Substitutions in a minibinder against an archaeal glutaredoxin domain

The target is a glutaredoxin domain-containing protein from Archaea. Its site combines two lysine-bearing helical stretches with neighboring loops.

Target sequence: MSKIIIYTTDVCPKCKILKGFFRSNNVAYEEMDMTTPAALTELAVNNIFTNVAPVLQIDDKFLTYKDIFEGTAVKEEQIMTLIA

Starting binder, 93 residues: NNYYNIPVELIEFRRMNDFDKYGVYEMPEFRFRSGKKRIRAELEPDGILTVFIFDEDDDITPDDVPLTEEEQNLEDDELIEKVIEIARKLLAQ

Predicted structure:
């Protein structure tokens, strides 16, 4: 079972889309507010310095919005491969 | 297709600097309002303008709009007007 965390902000259309994709595929995930000191510290320790949500954590791997999306579309096969 | 009369009000324009494992990027970010709808757009480093239209129930209609290199390099006022025109076209659909 993979540890999955989505780091989000308040108004984040890509975050909503990513969460919808996971729910449609029965993927369990946790959500963290990306703007909190705890989240920023965790991201910084893992060399993630982007200001742009979402950031997706799968175990020890961190994906930025460019890794997750092509434009407005989730890179579905690539993400599901990482979760397996 | 009379989209030029659709009101689109700029709420915020900013050029956000971002940093990731691929480098440092400048990303123009736009927030608009049109009646009860809100629009958020971002010009990504690959030249795609991602546009999200939120209706009054916060349901999202996403659209990808490729910009030419010339369009990507417009100065702020011209870029804002270009993106407003795109938003009007998408709202008219």
């Amino acid at each position: 079972m993979s540890k999955i965390i989505i780091y989000t902000t308040d108004v984040c259309p890509k975050c909503k889309i990513l969460k919808g994709f996971f729910r449609s595929n029965n993927v369990a995930y946790e959500e963290m507010d990306m703007t909190t000191p705890a989240a920023l510290t965790e991201l910084a320790v893992n060399n993630i310095f982007t200001n742009v949500a979402p950031v997706l954590q799968i175990d020890d791997k961190f994906l930025t919005y460019k890794d997750i999306f092509e434009g407005t579309a989730v890179k579905e096969e690539q993400i599901m491969t990482l979760i397996a | 297709n009379n989209y030029y009369n659709i009101p689109v009000e700029l709420i915020e324009f900013r050029r956000m600097n971002d940093f990731d494992k691929y480098g440092v990027y400048e990303m123009p970010e736009f927030r608009f309002r049109s009646g009860k709808k809100r629009i958020r757009a971002e010009l990504e480093p690959d030249g795609i303008l991602t546009v999200f239209i939120f209706d009054e129930d916060d349901d999202i209609t996403p659209d990808d709009v490729p910009l030419t290199e010339e369009e990507q390099n417009l100065e702020d006022d011209e870029l804002i007007e270009k993106v407003i025109e795109i938003a009007r076209k998408l709202l008219a659909q």

All structures and binding effects here are model predictions, and experiments might show otherwise. Each round modifies the best design so far, called the reference, and is compared with it.

Round 1 tests E44T/V51R. Binder Glu44 forms a salt bridge with target Lys14 and rests against Tyr65, while binder Val51 grazes target Thr72. Predicted affinity for the variant goes down sharply. No reliable binding arrangement emerges, so the contacts cannot show which substitution is responsible.

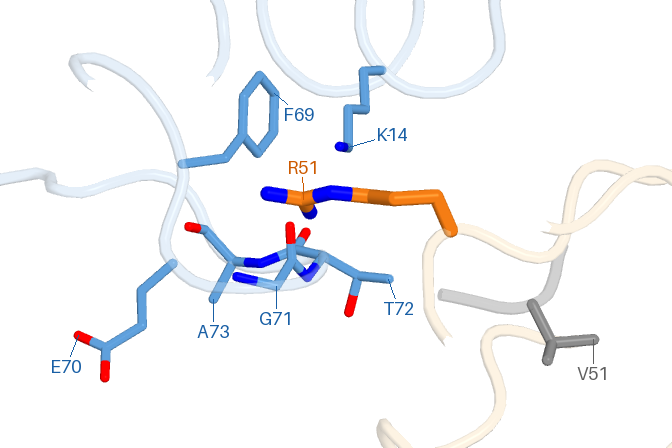
V51R overlaid on the earlier pose, with the old side chain gray, the new one orange, and target residues including Lys14, Gly71 and Thr72 blue. These views use one predicted model apiece and draw its polar contacts as dashes; the description keeps to bonds found in a majority of the models.

Round 2 tests K21Y/F52W. Binder Lys21 lightly contacts target Asp67, and binder Phe52 sits among target Pro13, Lys14, Ile17 and Thr72. Computed affinity stands far below that of the reference, and the binder cannot be placed with confidence. Tryptophan may be too large for this spot, though its effect is not isolated.

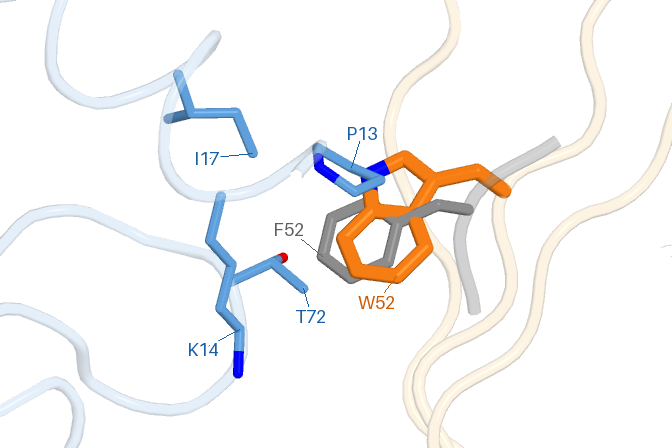
F52W with target Pro13, Lys14, Ile17 and Thr72.

Round 3 tests T50Q. Binder Thr50, on the fourth strand, lies against target Gly71 and Thr72. Introducing it gives a large decline in predicted binding. The glutamine keeps the Thr72 contact and hydrogen-bonds to target Lys14 and the Gly71 backbone. These plausible-looking contacts do not explain the loss.

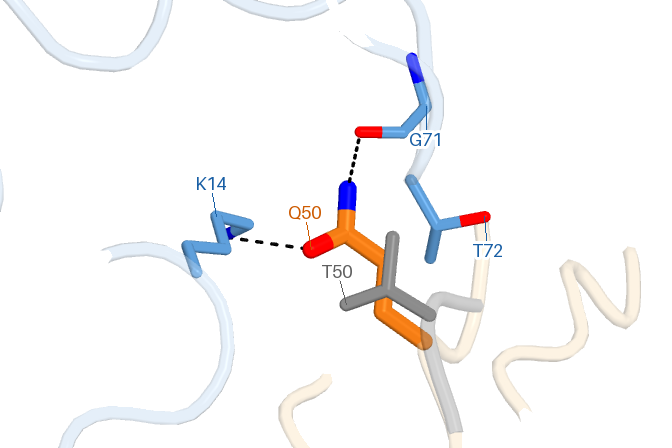
T50Q with target Lys14, Gly71 and Thr72.

Round 4 tests F52L, replacing the binder ring that meets target Pro13, Lys14, Ile17 and Thr72. In silico, this should greatly lower affinity, and no dependable complex is obtained. Leucine is also hydrophobic, which suggests that the size and flat shape of phenylalanine matter.

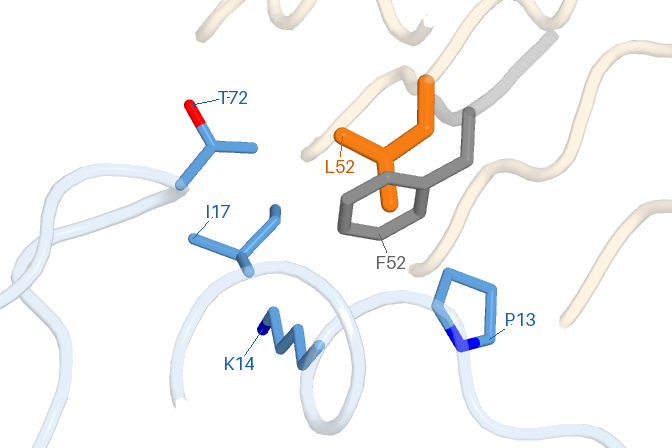
F52L with target Pro13, Lys14, Ile17 and Thr72.

Round 5 tests D18S/F52D. Binder Asp18 hydrogen-bonds to target Thr50 and the Asn51 backbone and touches Val52, while binder Phe52 covers the patch around target Pro13 and Ile17. In the model, the pair is a strongly affinity-reducing change that leaves the binding geometry unresolved. A carboxylate on that largely nonpolar patch is probably costly, although the serine may contribute.

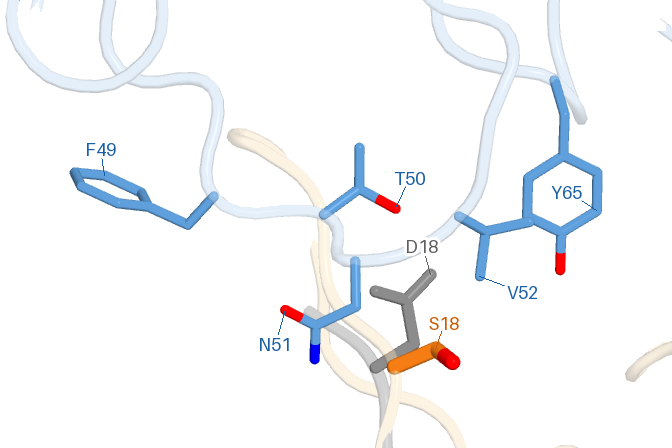
D18S overlaid on the earlier pose, near target Thr50, Asn51 and Val52.

Round 6 tests E44Y/P62W. Binder Glu44 engages target Lys14 and Tyr65, and binder Pro62 leans on target Thr72. The predicted binding verdict is strongly unfavorable, with no trustworthy placement of the binder. Two bulky rings might crowd the interface, but their effects cannot be separated.

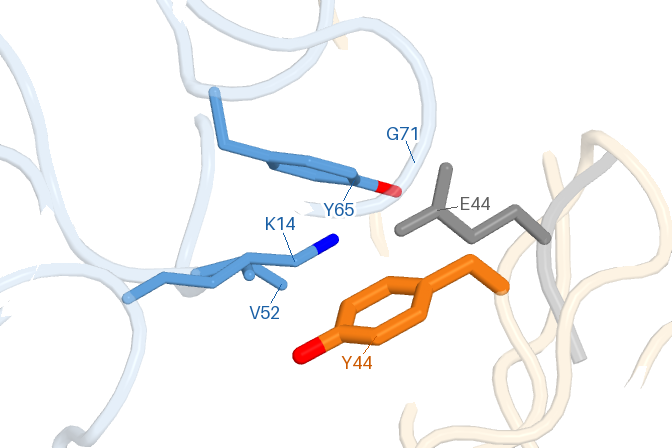
E44Y with target Lys14, Val52, Tyr65 and Gly71.

Round 7 tests E44R/D64E. Binder Glu44 pairs with target Lys14, while binder Asp64 fits against target Gly71 and Thr72, hydrogen-bonding to the threonine's backbone and side chain. Predicted affinity drops steeply. The arginine bonds to the backbone of target Phe69, binder Glu42 takes over the salt bridge, and binder Glu64 keeps the aspartate's contacts. Binder Asp18 loses its hold on target Asn51 and Val52, so the interface may have shifted.

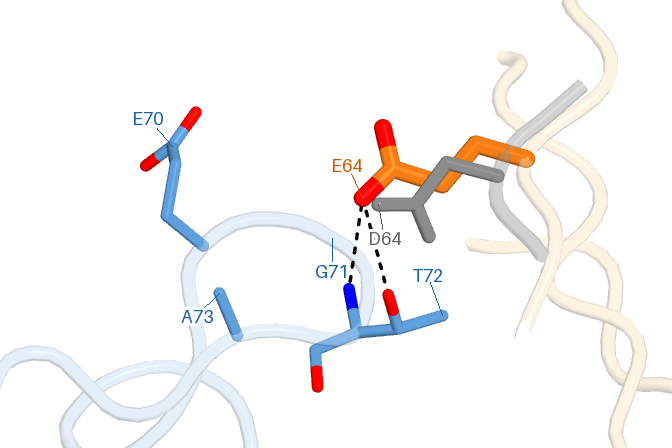
D64E with target Glu70, Gly71, Thr72 and Ala73.

Round 8 tests P62T, at the binder's fifth-strand proline beside target Thr72. Modelled affinity stands about level with that of the reference, which is still the starting design. The new threonine keeps that contact and adds a hydrogen bond. Losses elsewhere may offset it, including the contact between binder Ile60 and target Pro13.

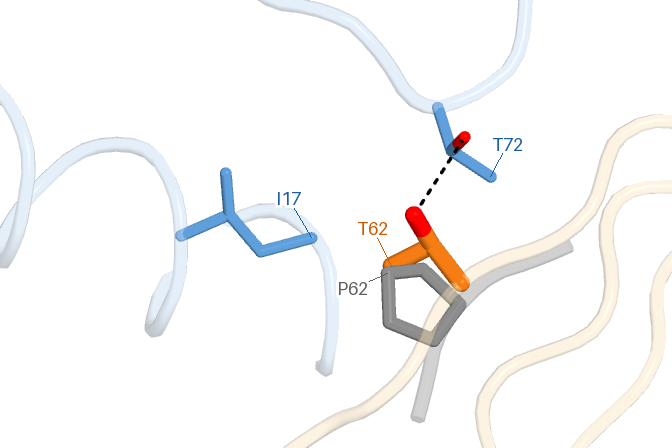
P62T with target Ile17 and Thr72.

Round 9 tests D18V. Binder Asp18, on the first strand, hydrogen-bonds to target Thr50 and Asn51 and touches Val52. The substitution brings an improvement in predicted binding and becomes part of the reference. Valine keeps only the Val52 contact, but the backbone of binder Phe19 now bonds to target Asn51 as well as Thr50. A β-branched, nonpolar residue may settle this strand against the target loop, outweighing a lost salt bridge between binder Asp20 and target Lys66.

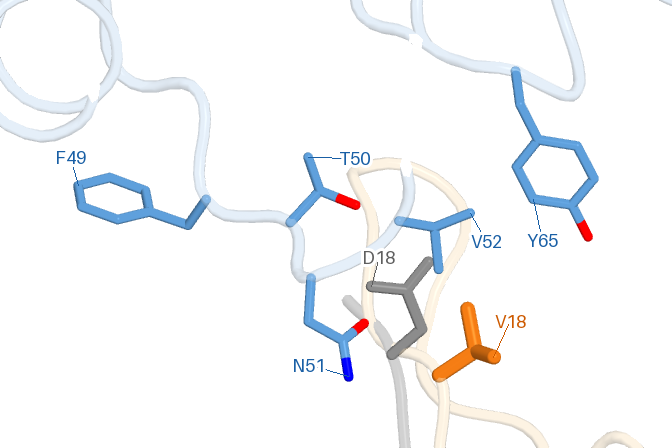
D18V with target Phe49, Thr50, Asn51, Val52 and Tyr65.

Round 10 tests P45D/T50E. Binder Pro45, in a loop, skims target Tyr65 and Lys66, and binder Thr50 lies against target Gly71 and Thr72. In silico, the pair should raise affinity, and it is carried forward. The aspartate forms a salt bridge with target Lys66, and the glutamate forms one with target Lys14 while retaining the threonine's contacts. Better charge complementarity is a likely reason, though neither substitution is tested alone.

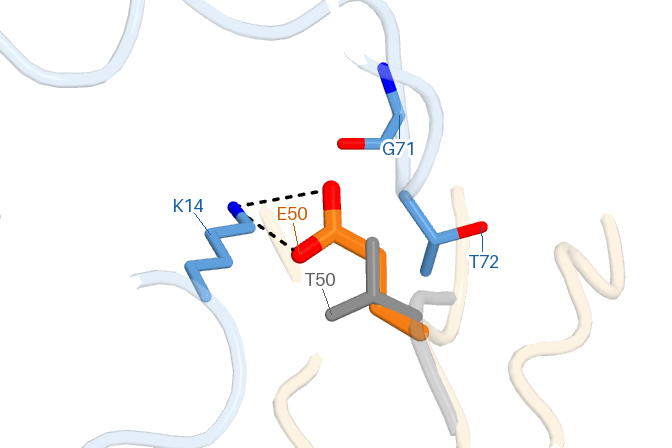
T50E with target Lys14, Gly71 and Thr72.

Round 11 tests E50N/I60L. Binder Glu50 pairs with target Lys14, and binder Ile60 covers target Pro13, Lys16 and Ile17. In the modelled complex, this is a roughly affinity-neutral change and is not kept. Asparagine hydrogen-bonds to Lys14, and leucine preserves the isoleucine's contacts. The salt bridge from binder position 50 therefore seems dispensable, unless the leucine compensates for it.

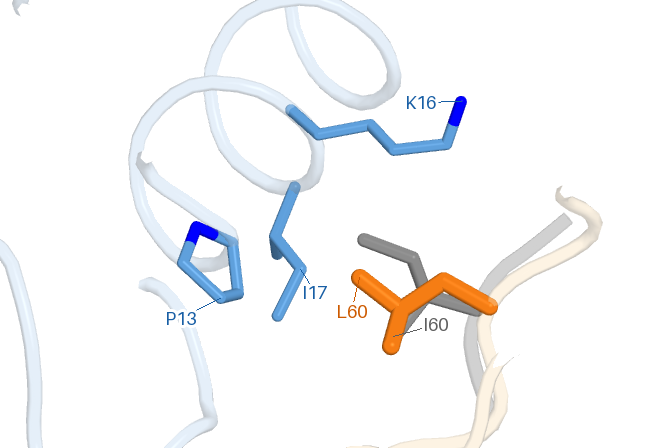
I60L with target Pro13, Lys16 and Ile17.

Round 12 tests E44M. Binder Glu44 now hydrogen-bonds to target Tyr65 in addition to touching it and pairing with Lys14. The computed verdict on binding is about neutral, and the reference stays. Methionine retains only the nonpolar contact with Tyr65. The polar interactions may be expendable because binder Glu50 also serves the lysine.

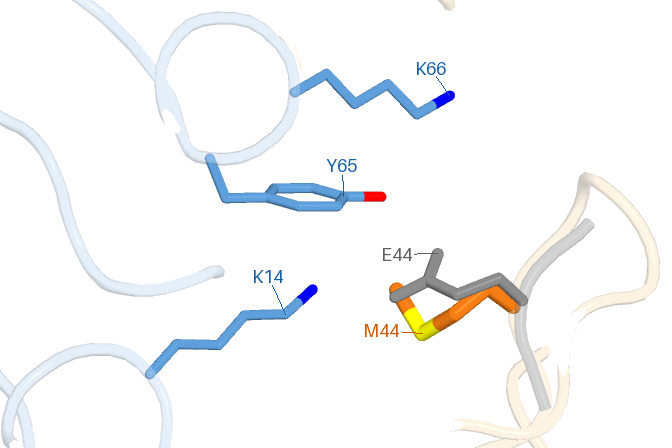
E44M with target Lys14, Tyr65 and Lys66.

Round 13 tests E44R, reversing the charge of the same binder glutamate beside target Lys14 and Tyr65. Predicted affinity stays about the same, so the glutamate remains. Arginine rests on Tyr65 and brings a positive charge near Lys14 at no evident cost. This casts suspicion on D64E in round 7, although the binder has since changed at other positions.

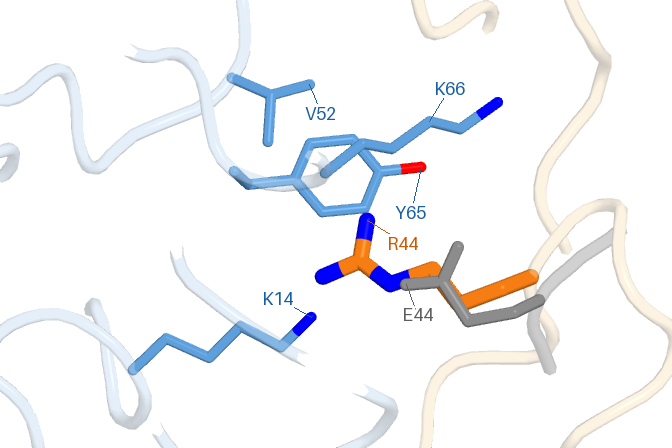
E44R with target Lys14, Val52, Tyr65 and Lys66.

Round 14 tests F19Y. Binder Phe19 lies along target Phe49, Thr50 and Asn51, with its backbone bonded to the latter two. Expected affinity stands roughly level with that of the reference, which is retained. Tyrosine keeps the backbone bonds but nestles only against Asn51, suggesting that the other ring contacts add little.

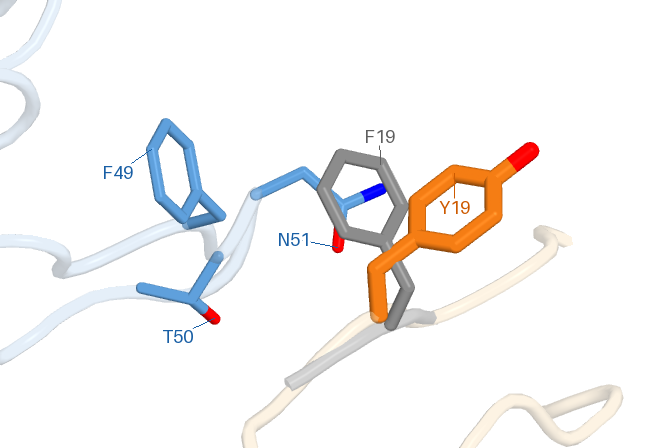
F19Y with target Phe49, Thr50 and Asn51.

Round 15 tests D20E/I60S. Binder Asp20 makes only glancing contacts, including with target Tyr65 and Lys66, while binder Ile60 sits on target Pro13, Lys16 and Ile17. The result is a large decline in predicted binding, and the binder's position becomes uncertain. A small polar serine probably covers the helix poorly, but an effect of the glutamate cannot be excluded.

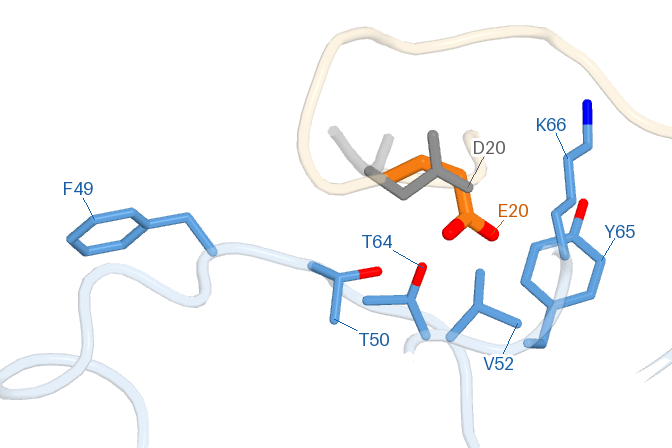
D20E overlaid on the earlier pose, near target Phe49, Thr50, Tyr65 and Lys66.

Round 16 tests R40I/D63Y. Binder Arg40 hydrogen-bonds to the backbone of target Val11 and touches Pro13, and binder Asp63 just reaches target Thr72. In silico, the pair should raise affinity, and this variant becomes the reference. Isoleucine keeps the Pro13 contact, while tyrosine stays peripheral. Binder Arg31 now meets target Val11, and target Lys16 gains a contact with binder Phe54 and a salt bridge with binder Asp58. The benefit may come from these neighbors fitting more closely, and cannot be assigned to either substitution.

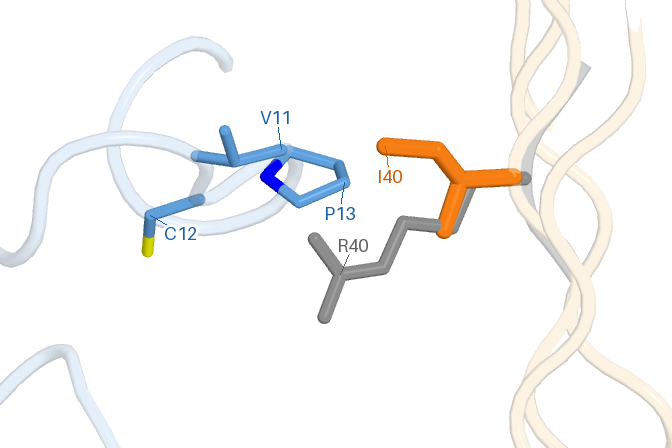
R40I with target Val11, Cys12 and Pro13.

Round 17 tests D20L/Y22H. Binder Asp20 brushes the target near Tyr65 and Lys66, while binder Tyr22 lies against target Lys66 and Asp67 and hydrogen-bonds to the latter. The pair is computed to be about affinity-neutral and is set aside. Leucine settles onto target Tyr65 and Lys66, but histidine makes no lasting contact and binder Phe19 loses part of its hold. The gains and losses may cancel.

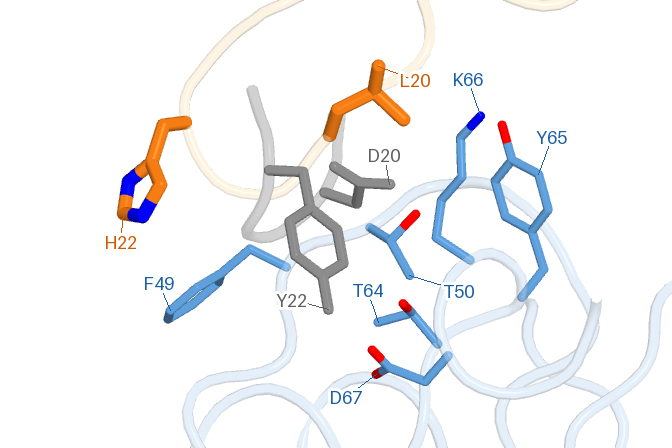
D20L/Y22H with target Phe49, Thr50, Tyr65, Lys66 and Asp67.

Round 18 tests I60W, at the binder isoleucine spanning target Pro13, Lys16 and Ile17. The predicted verdict is strongly unfavorable, and isoleucine stays. Tryptophan reaches Lys16 and Ile17 but not Pro13, and the backbone of binder Asp58 loses its hydrogen bond to target Lys16. Losing the Pro13 contact is tolerated in round 8, so displacement of the strand by the bulky ring seems a likelier cause.

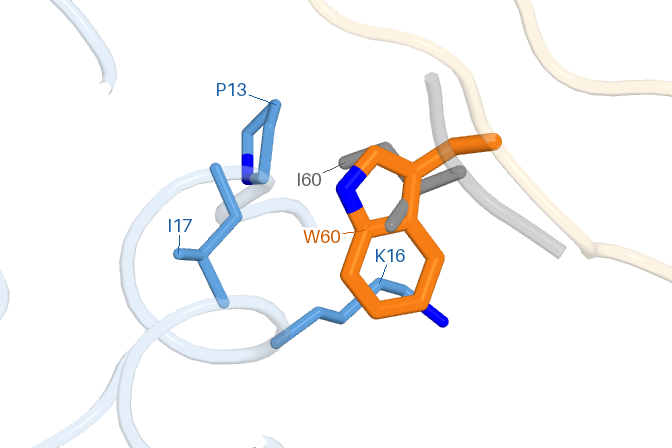
I60W with target Pro13, Lys16 and Ile17.

Round 19 tests F19V, removing the binder ring beside target Phe49, Thr50 and Asn51. Predicted affinity is essentially unchanged, and the substitution is not adopted. Like tyrosine, valine keeps the Asn51 contact and the backbone hydrogen bonds, so this position appears to work mainly through its main chain.

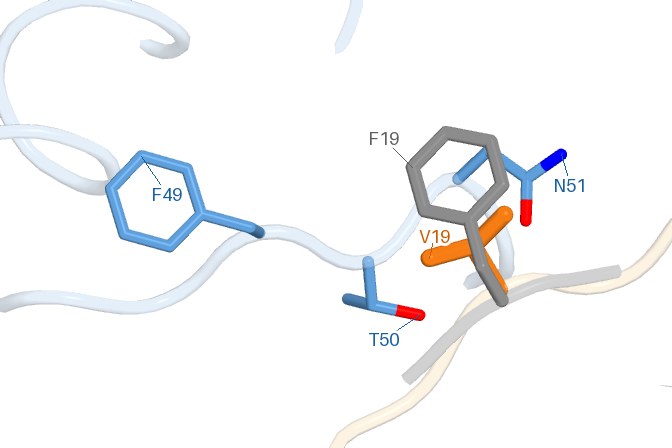
F19V with target Phe49, Thr50 and Asn51.

The best design overall carries D18V/R40I/P45D/T50E/D63Y. It is predicted to bind far better than the start, and its interface is modelled with confidence.

Final sequence: NNYYNIPVELIEFRRMNVFDKYGVYEMPEFRFRSGKKRIIAELEDDGILEVFIFDEDDDITPYDVPLTEEEQNLEDDELIEKVIEIARKLLAQ

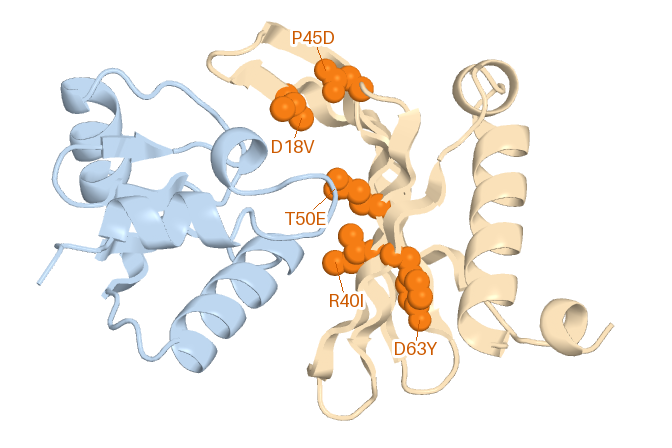
The final complex, with the target pale blue, the binder pale orange, and side chains that differ from the start as orange spheres.

The predictions favor a closely fitted hydrophobic center over target Pro13 and Ile17. On the binder, that means phenylalanine at position 52 and a medium-sized aliphatic residue, isoleucine or leucine, at 60. Along the target loop from Thr50 to Val52, they favor valine at binder position 18 and backbone hydrogen bonds from position 19, where phenylalanine, tyrosine and valine serve about equally.

Around this center, the favored design presents acidic side chains to the target's lysines: binder Asp45 to Lys66, binder Glu50 to Lys14 and binder Asp58 to Lys16. No single salt bridge is shown to be essential, and with Asp45 and Glu50 in place, binder position 44 accepts methionine or arginine. Binder Ile40 and Tyr63 are supported only as a pair, and binder Asp64 is worth keeping against target Gly71 and Thr72.

The clearest binder substitutions to avoid, by these predictions, are leucine at 52, tryptophan at 60 and, at least in the starting design, glutamine at 50. Tryptophan or aspartate at 52 and serine at 60 are also suspect, though each is tested only alongside another substitution.